# Mutating an antibody Fv against a Thermoprotei L7Ae-domain protein

The target is a ribosomal protein L7Ae/L30e/S12e/Gadd45 domain-containing protein from Thermoprotei.

Target sequence: MVRGMSWYVNYLANTLRRKYGVLGRVAARYVKAGFSVRVLKDVIVAQGKGMKYVITAAENPKEAVRLGSRVIEVAGKLGGVPVVALYGRARWGPIIGELRGIGVRVKLVRG

Starting Fv, numbered sequentially along each chain: VH: EVQLVQSGAEVKKPGESLKISCKGSGYDFTDSAIGWVRQMPGKGLEWMGIIFLSDSDTRYSPSFQGQVTISADKSISTAYLQWSSLKASDTAMYYCARLGVIVDDKSFWGQGTLVTVSS VL: DIQMTQSPSSLSASVGDRVTITCRASQSIRSFLNWYQQKPGKAPKLLIYAASSLQSGVPSRFSGSGSGTDFTLTISSLQPEDFATYYCQQFGYDPLTFGQGTKVEVK

This is the structural model for those sequences.
């Protein structure tokens, strides 16, 4: 049986949610998945499981492609895999293919 | 600049009480956790407990439950470790540590407080 | 409680050696493991966060790997300032626990 996470891990996740809005809520999911997480201005750097991910969060399709281009640039500088987290209940379908076409990984968060 | 500054070394007799302090500066003290770690002479590190400063929730390792009290005074950014009745076996170095704040990657430890309990 | 067992308890090494220290958890701790360095009379210093993330200001000769129960700290080319005691510490499950330490000594 898998134990529930420590109070300390939950504290870290809650701190991210309080401080960084949507980006923080995405970061908290990475913390709970066992990643080391840093918040750098408008991106998250998550390291773990042999990977480094550079993640931004889009709340609507209008900004998602711009954020995708931005995160590719930042990930190139940091040596990581660019990810756009699509946060919330927008209609994401049309944009997912476009994001993948420019070389960004896509993560749906609270679809 | 983030710092944790601990109170000075103590020489005590068995049965005396003691309260040592850990004062934080350079960060939002209430948006963090402070842990206490014991290191007996020549021995390894032992986790004693944590205080979560946002809600004052305190968690003890089983070996230390009922043996010490961890507390904080948020108004002066200070955490405390206290004994009601010291034993010779309490002789050790005691560290406070700020448990990682994800945005600030850096671990911060106090300089340590040496407590010597002897007749 | 989750027991953390380090191997070896001590080792002798020369400057330039590759040093490997292992840490085994009594249960899976996923990647919730830190590595610390401690020199005599000084507070511990965090080297590696969450199994593999190198802290800022820590030389790149330090690396960490592993997940689940088996973890490794590696120093690729030991330097004079690396003679110290190293501790692993799990933070995934309550209570937080340290390994017993590994002392790296001059050969």
């Amino acid at each position: 049986m898998v134990r529930g996470m420590s109070w300390y891990v939950n504290y870290l996740a809650n701190t991210l949610r309080r401080k960084y809005g949507v980006l923080g809520r995405v970061a908290a999911r990475y913390v709970k998945a066992g990643f080391s997480v840093r918040v750098l201005k408008d991106v998250i750097v998550a390291q773990g499981k042999g990977m480094k991910y550079v993640i931004t969060a889009a709340e609507n399709p209008k900004e998602a492609v711009r954020l995708g281009s931005r995160v590719i640039e930042v990930a190139g500088k940091l040596g990581g895999v660019p990810v756009v987290a699509l946060y919330g209940r927008a209609r994401w379908g049309p944009i997912i293919g476009e994001l993948r076409g420019i070389g960004v990984r896509v993560k749906l968060v609270r679809g | 600049e983030v710092q944790l500054v601990q109170s000075g070394a103590e020489v005590k007799k068995p049965g005396e009480s003691l309260k040592i302090s850990c004062k934080g500066s350079g960060y939002d003290f209430t948006d963090s956790a402070i842990g206490w770690v014991r290191q007996m002479p020549g021995k390894g590190l032992e986790w004693m407990g944590i205080i979560f400063l946002s809600d004052s929730d305190t968690r003890y390792s089983p070996s230390f439950q009922g043996q010490v009290t961890i507390s904080a005074d948020k108004s002066i950014s200070t955490a405390y470790l206290q004994w009601s009745s010291l034993k010779a076996s309490d002789t050790a170095m005691y560290y406070c540590a700020r448990l990682g704040v994800i945005v600030d990657d850096k671990s911060f430890w106090g300089q340590g407080t040496l407590v010597t309990v002897s007749s | 409680d989750i027991q953390m067992t380090q191997s070896p308890s001590s080792l002798s090494a020369s400057v330039g050696d590759r040093v490997t220290i292992t840490c085994r958890a009594s249960q899976s701790i996923r990647s919730f493991l830190n590595w610390y360095q401690q020199k005599p009379g000084k507070a511990p210093k965090l080297l590696i966060y969450a199994a593999s993330s190198l802290q800022s200001g820590v030389p790149s000769r330090f690396s960490g790997s592993g997940s689940g129960t088996d973890f490794t700290l590696t120093i690729s080319s030991l330097q004079p300032e690396d003679f110290a005691t190293y501790y692993c510490q799990q933070f995934g499950y309550d209570p937080l626990t340290f390994g017993q330490g590994t002392k790296v000594e001059v050969k």

No experiment stands behind these structures or binding outcomes; all are predictions.

## Heavy-chain D57G/light-chain Y93N

Is this variant predicted to be a poorer binder than the starting design?

Result: No, an equivalent one. Heavy-chain G57 gives up the aspartate's hydrogen bond and packing with target W7. Light-chain Y93 lay against target R3, G4 and M5, whereas asparagine only grazes G4 and S6. Neither original side chain appears essential, and the starting design remains the current lead.

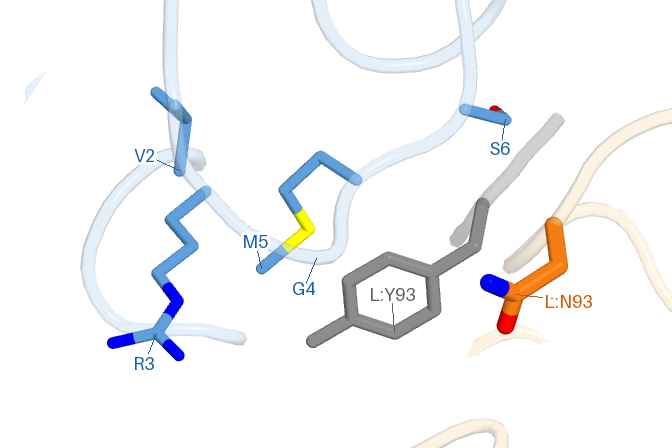
Light-chain Y93N beside target R3 to S6, with the old side chain gray, the new one orange and target residues blue. Dashes in these pictures mark polar contacts in a single prediction; the text follows the consensus of the predictions, so the two can differ.

## Heavy-chain L99Y/light-chain Y49F

How do these mutations alter the modelled interaction?

Result: They leave it essentially unaltered and are not kept. Heavy-chain residue 99 still rests against target Y8, and light-chain framework residue 49 against target S36, so the hydroxyl removed there seems dispensable.

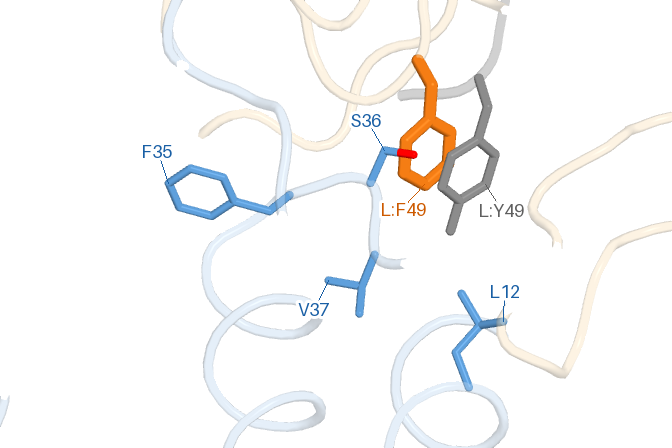
Light-chain Y49F near target F35, S36 and V37.

## Heavy-chain D105Q

Is this variant expected to bind more tightly or more loosely than the current lead?

Result: Neither; it does about as well. The CDR-H3 aspartate has no stable contact, and glutamine merely brushes target S36 and V37. Elsewhere, heavy-chain D57 loses its hydrogen bond to target W7. The lead stands.

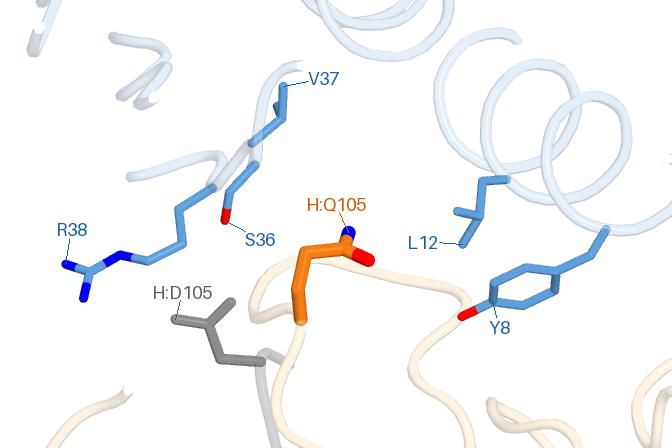
Heavy-chain D105Q near target S36, V37 and R38.

## Heavy-chain D57R/light-chain S31G

Does this pair favor predicted binding or disfavor it?

Result: It favors it, and the variant becomes the current lead. The contacts do not readily say why. Heavy-chain R57 only skims target W7, to which the aspartate was hydrogen-bonded, and light-chain residue 31 stays at the fringe of target G34. Neighboring light-chain F32 gains contact with target K32, so glycine may let CDR-L1 settle closer, but neither mutation can be credited alone.

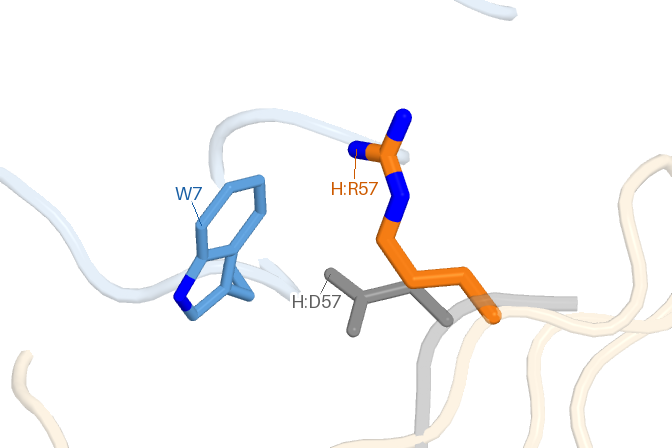
Heavy-chain D57R beside target W7.

## Light-chain Y93W/D94E

Before Y93W/D94E goes on the order sheet, is it predicted to hurt binding?

Result: No, it is essentially neutral, and the lead stays. In CDR-L3, tryptophan retains the tyrosine's contacts with target G4 and M5 but not R3. Glutamate, like aspartate, meets target S6 and hydrogen-bonds to the W7 backbone, and it also leans on W7. Extra size here brings no evident benefit.

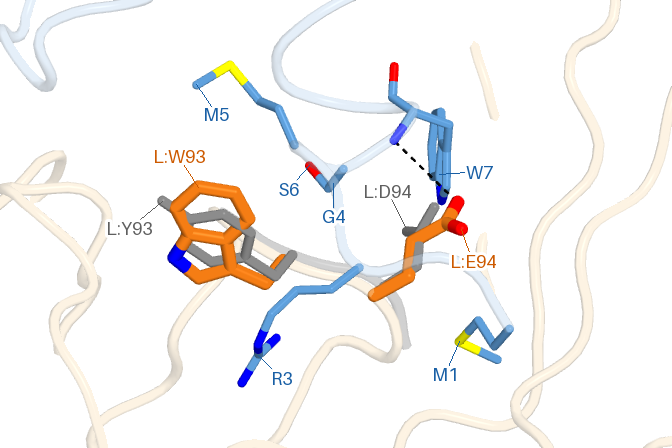
Light-chain Y93W/D94E alongside target R3 to W7.

## Light-chain G31Y

Does G31Y represent an improvement in computed binding?

Result: No, a regression, so glycine stays. Where glycine hardly reached target G34, tyrosine extends to target G48 and K49, but light-chain F32 loses its hold on target V31 and K32. The bulky ring probably gains its contacts at the expense of more valuable ones next door.

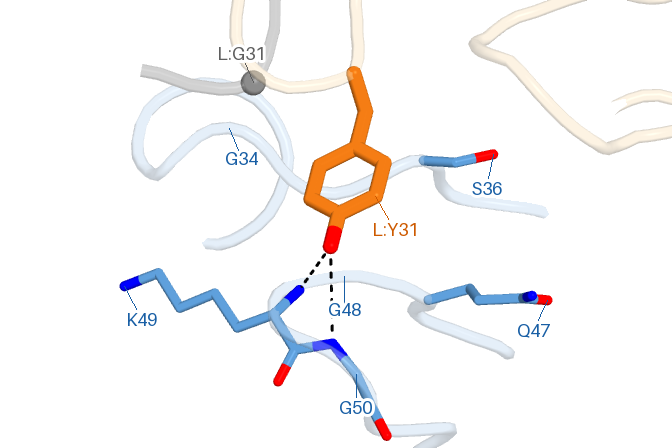
Light-chain G31Y near target G34, G48 and K49.

## Light-chain R30L/F32P

Is R30L/F32P modelled as a poorer binder than the current lead?

Result: Yes, a far poorer one, and it is dropped. Leucine cannot reproduce the arginine's hydrogen bond to the target K32 backbone, and it loses contact with target M5. The phenylalanine nestled among target M5, V9, V31, K32 and G34, while proline only grazes G34. Light-chain S53, F91 and Y93 lose contacts too. Uncovering this largely nonpolar patch is a likely cause, though proline may also distort the loop.

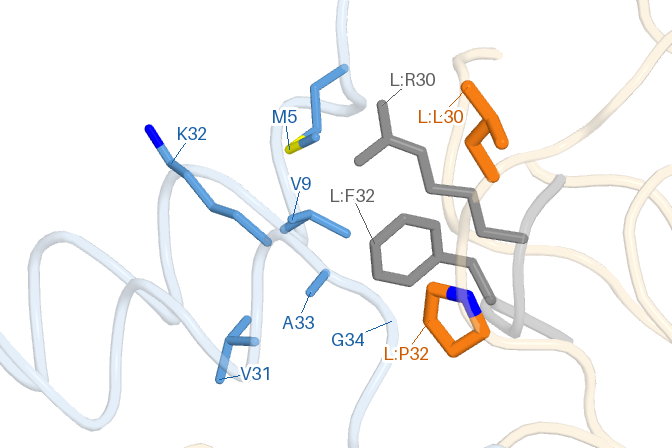
Light-chain R30L/F32P facing target M5, V9 and V31 to G34.

## Light-chain F32K

How does F32K alter the predicted interaction?

Result: It greatly diminishes it, and the lead is unchanged. Lysine reaches target V9 and hydrogen-bonds to the target K32 backbone, but the ring's other packing disappears, as does the bond from light-chain R30 to that backbone. A flexible, charged chain seems a poor substitute for a flat ring on this surface.

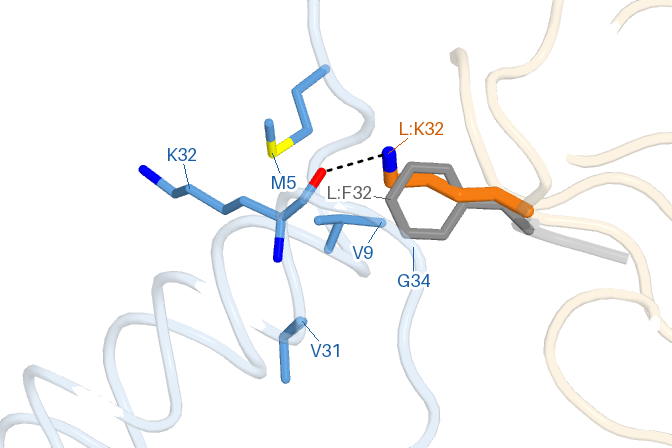
Light-chain F32K among target M5, V9, V31, K32 and G34.

## Light-chain F32H

Would F32H be expected to bind more tightly or more loosely than the current lead?

Result: More tightly, and it is carried forward. Histidine preserves ring packing with target V9, K32 and G34 and adds a hydrogen bond to the target V31 backbone. Packing with target M5 and V31 is lost, but a compact ring that also satisfies a backbone polar group plausibly more than compensates.

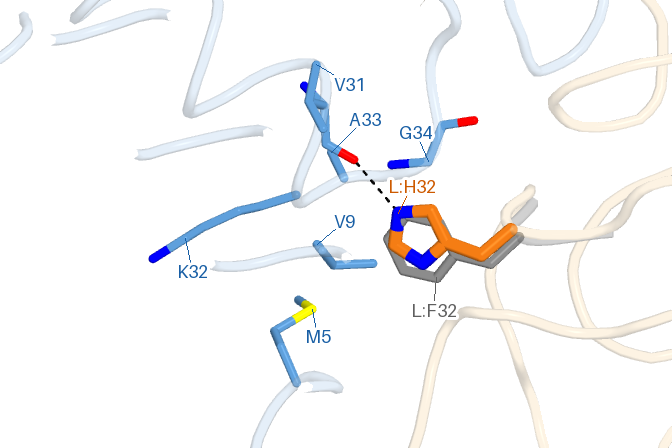
Light-chain F32H among target V9, V31, K32 and G34.

## Heavy-chain V103E

Does V103E favor or disfavor modelled binding?

Result: Neither, it seems, and valine stays. This CDR-H3 residue trades marginal contact with target V37 for packing and a hydrogen bond with target Y20. The cost of drawing a carboxylate away from water may cancel the gain.

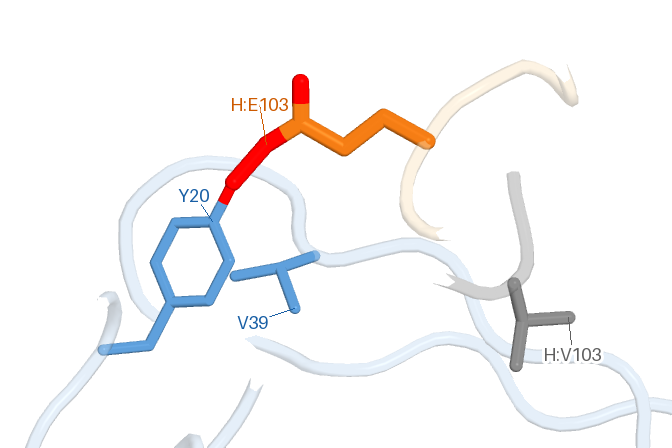
Heavy-chain V103E near target Y20 and V39, with the old binder overlaid on the new pose.

## Heavy-chain L99K

If L99K were ordered, would binding be expected to suffer?

Result: No, the mutation is essentially neutral and is not adopted. Lysine lies against target Y8 as leucine does, presumably using the hydrocarbon part of its side chain to cover the ring.

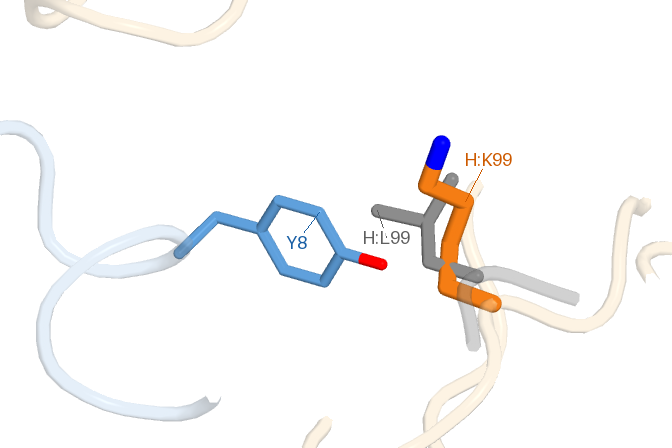
Heavy-chain L99K beside target Y8.

## Heavy-chain V103I/light-chain Q27R

Does this variant improve predicted binding?

Result: No, it is neither better nor worse, and the lead holds. Heavy-chain I103 rests on target Y20, where valine only skimmed V37. Light-chain residue 27 exchanges faint contact with target M1 and R3 for an equally faint one with V2. Both positions look peripheral.

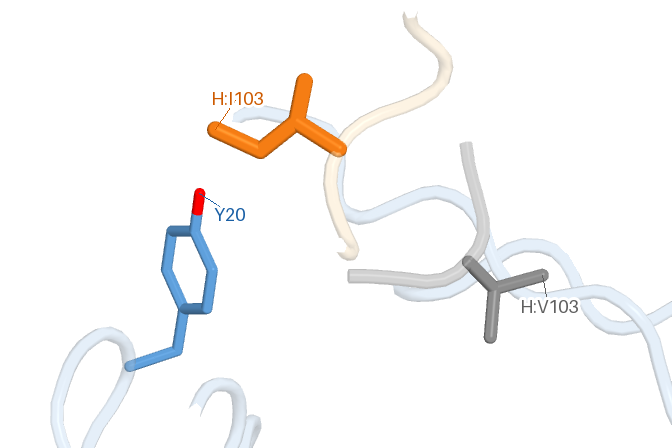
Heavy-chain V103I beside target Y20, with the old binder superimposed on the new pose.

## Light-chain H32Y/G92A

Is H32Y/G92A predicted to be a poorer binder than the current lead?

Result: Yes, a much poorer one, and it is set aside. The contacts do not explain the drop. Tyrosine keeps the histidine's hydrogen bond to the target V31 backbone, adds others to the K32 and G34 backbones, and sits against M5, V9 and G34. Alanine retains the glycine's backbone bond with target S6. Crowding is conceivable, but the two mutations are not separated here. Extra hydrogen bonds evidently do not guarantee a better prediction.

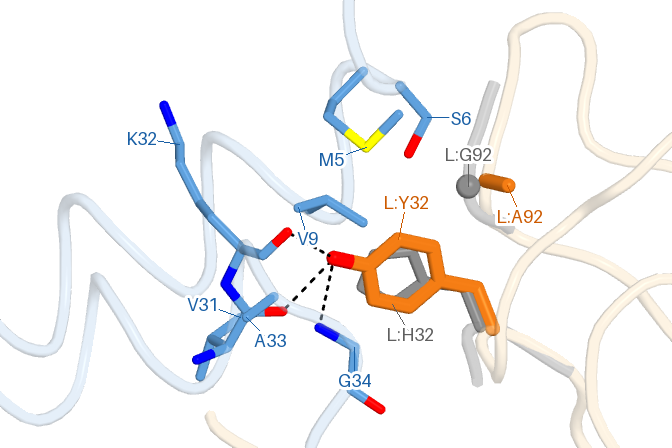
Light-chain H32Y/G92A with target M5, S6, V9 and V31 to G34.

## Heavy-chain D31N/light-chain L96V

What does this pair do to the computed interaction?

Result: It diminishes it, so neither mutation is kept. Heavy-chain D31 in CDR-H1 forms salt bridges with target R18 and K19, whereas neutral asparagine has only a backbone hydrogen bond to target Y11. Shortening light-chain L96 removes its slight contact with target S6. Lost charge pairing, lost bulk in CDR-L3 or both could be responsible.

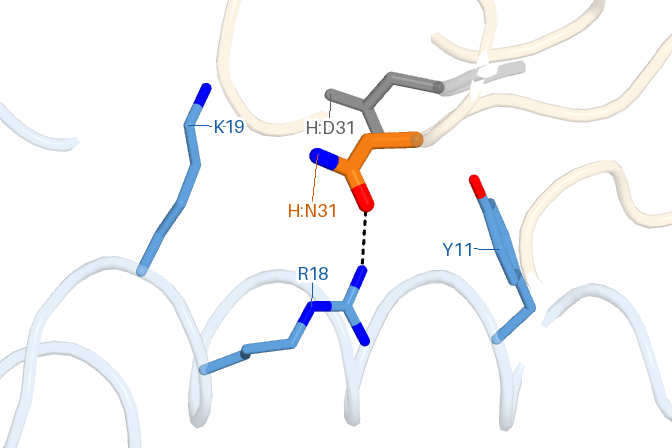
Heavy-chain D31N near target Y11, R18 and K19.

## Heavy-chain A33V/light-chain S53T

Is this variant modelled to bind more tightly or more loosely than the current lead?

Result: More tightly, and it takes over as lead. Heavy-chain A33 had no lasting contact, but valine reaches target W7 and Y11. In CDR-L2, threonine keeps the serine's hydrogen bond to target S36 and now also fits against that residue. Each mutation adds a little nonpolar bulk that may fill a gap, though their separate contributions are unknown.

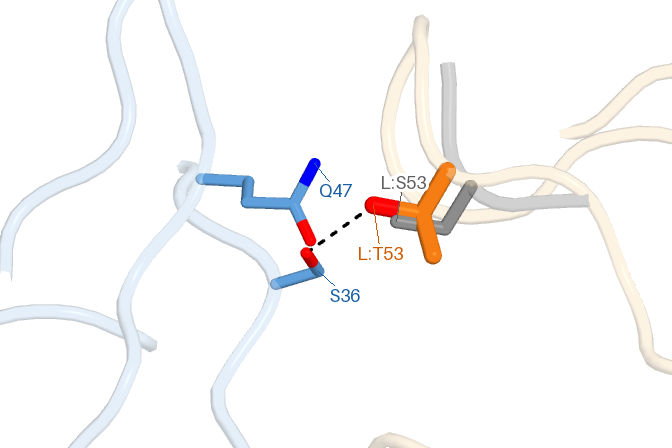
Light-chain S53T near target S36 and Q47.

## Heavy-chain V103I/light-chain G92I

Do these mutations favor predicted binding or disfavor it?

Result: Neither, apparently, and the lead stands. Heavy-chain residue 103 moves from target S36 and V37 to Y20. Light-chain I92 keeps the backbone bond with target S6 and adds contact with M5, while light-chain H32 loses target V9 but bonds to the K32 backbone. Tolerance of isoleucine hints that tyrosine was the greater problem in H32Y/G92A, although the backgrounds differ.

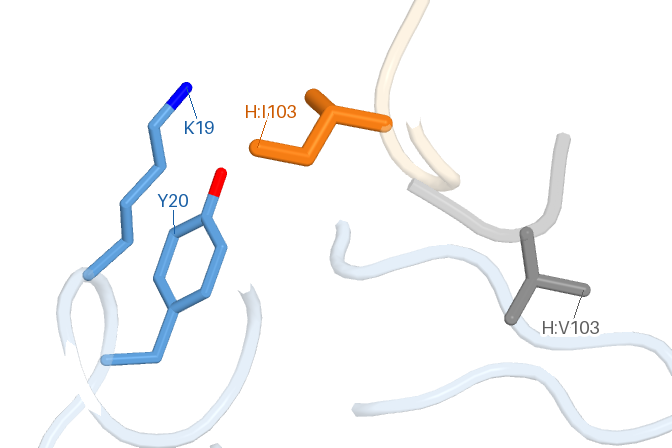
Heavy-chain V103I near target K19 and Y20, with the old binder overlaid on the new pose.

## Light-chain F91Y

Before F91Y is ordered, do the predictions say it hurts binding?

Result: No, it is about neutral, and phenylalanine stays. Either ring lies against target Y8 and V9, and the hydrogen bond to target S6 comes from the binder's backbone, so the hydroxyl seems to add little. Light-chain H32 gains a bond to the target G34 backbone without evident benefit.

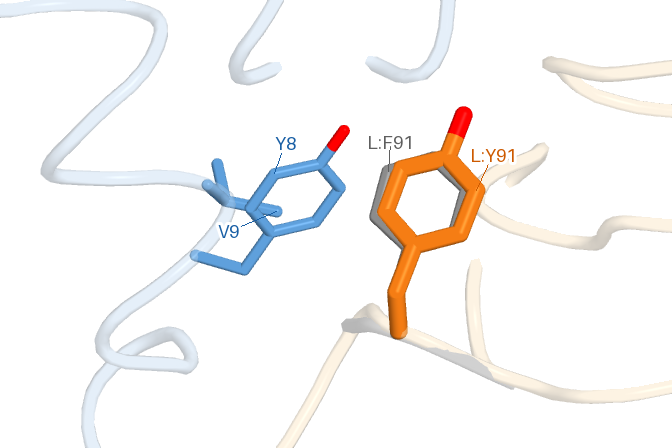
Light-chain F91Y beside target Y8 and V9.

## Heavy-chain D31H

Does D31H represent an improvement in modelled binding?

Result: No, it is neither better nor worse, and aspartate stays. Histidine retains the backbone hydrogen bond to target Y11 but loses the salt bridge with target R18. That charge pair therefore looks dispensable in this lead, which cautions against blaming the D31N/L96V result on charge alone.

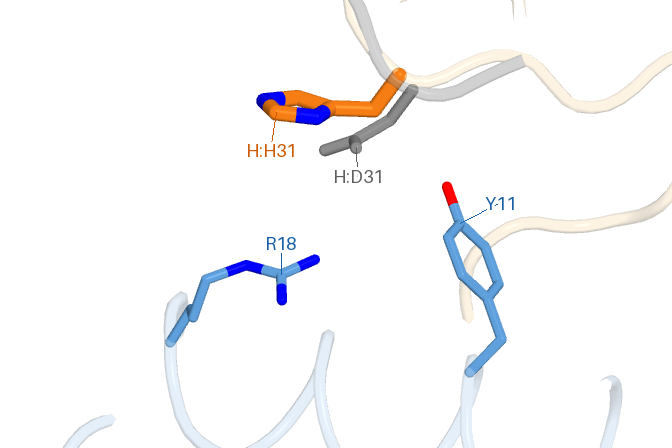
Heavy-chain D31H near target Y11 and R18.

## Which design comes out on top?

The best design carries heavy-chain A33V/D57R and light-chain S31G/F32H/S53T. It is predicted to bind far better than the starting design, with a confidently modelled interface.

Final sequence: VH: EVQLVQSGAEVKKPGESLKISCKGSGYDFTDSVIGWVRQMPGKGLEWMGIIFLSDSRTRYSPSFQGQVTISADKSISTAYLQWSSLKASDTAMYYCARLGVIVDDKSFWGQGTLVTVSS VL: DIQMTQSPSSLSASVGDRVTITCRASQSIRGHLNWYQQKPGKAPKLLIYAASTLQSGVPSRFSGSGSGTDFTLTISSLQPEDFATYYCQQFGYDPLTFGQGTKVEVK

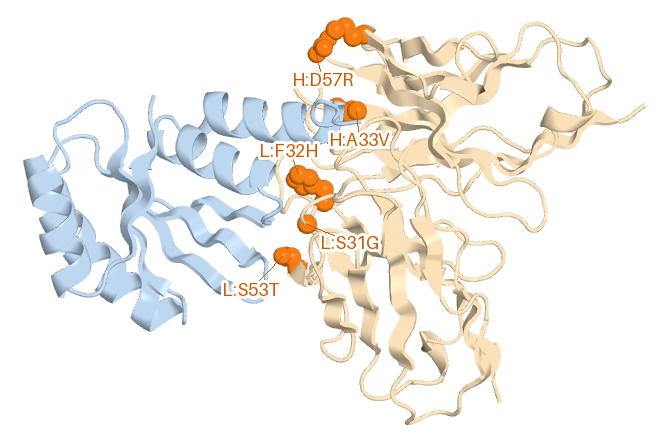
The final complex, with the target pale blue, the binder pale orange and side chains that differ from the start as orange spheres.

## What does this target want from a binder?

The predictions favor a compact ring at light-chain 32, facing target V9 and V31 to G34. Histidine, which both packs and hydrogen-bonds, does better than phenylalanine. Beside it, they favor a small residue at light-chain 31, with light-chain R30 reaching the target K32 backbone.

Target W7, Y8 and Y11 form an aromatic surface met by nonpolar side chains: heavy-chain V33, I50, F52, L99 and V101, and light-chain F91 and L96. Backbone hydrogen bonds from heavy-chain G100 to target Y8, and from light-chain F91 and G92 to target S6, accompany that packing. Modest branched residues at heavy-chain 33 and light-chain 53 are favored as a pair, as is heavy-chain R57 with light-chain G31. Heavy-chain 99 and 103 and light-chain 93 accept varied side chains without predicted gain.

The predictions argue against lysine at light-chain 32 and tyrosine at light-chain 31, and against the combinations light-chain R30L/F32P, light-chain H32Y/G92A and heavy-chain D31N/light-chain L96V. Overall, they appear to reward a close fit at the existing interface more than added contacts at its edges.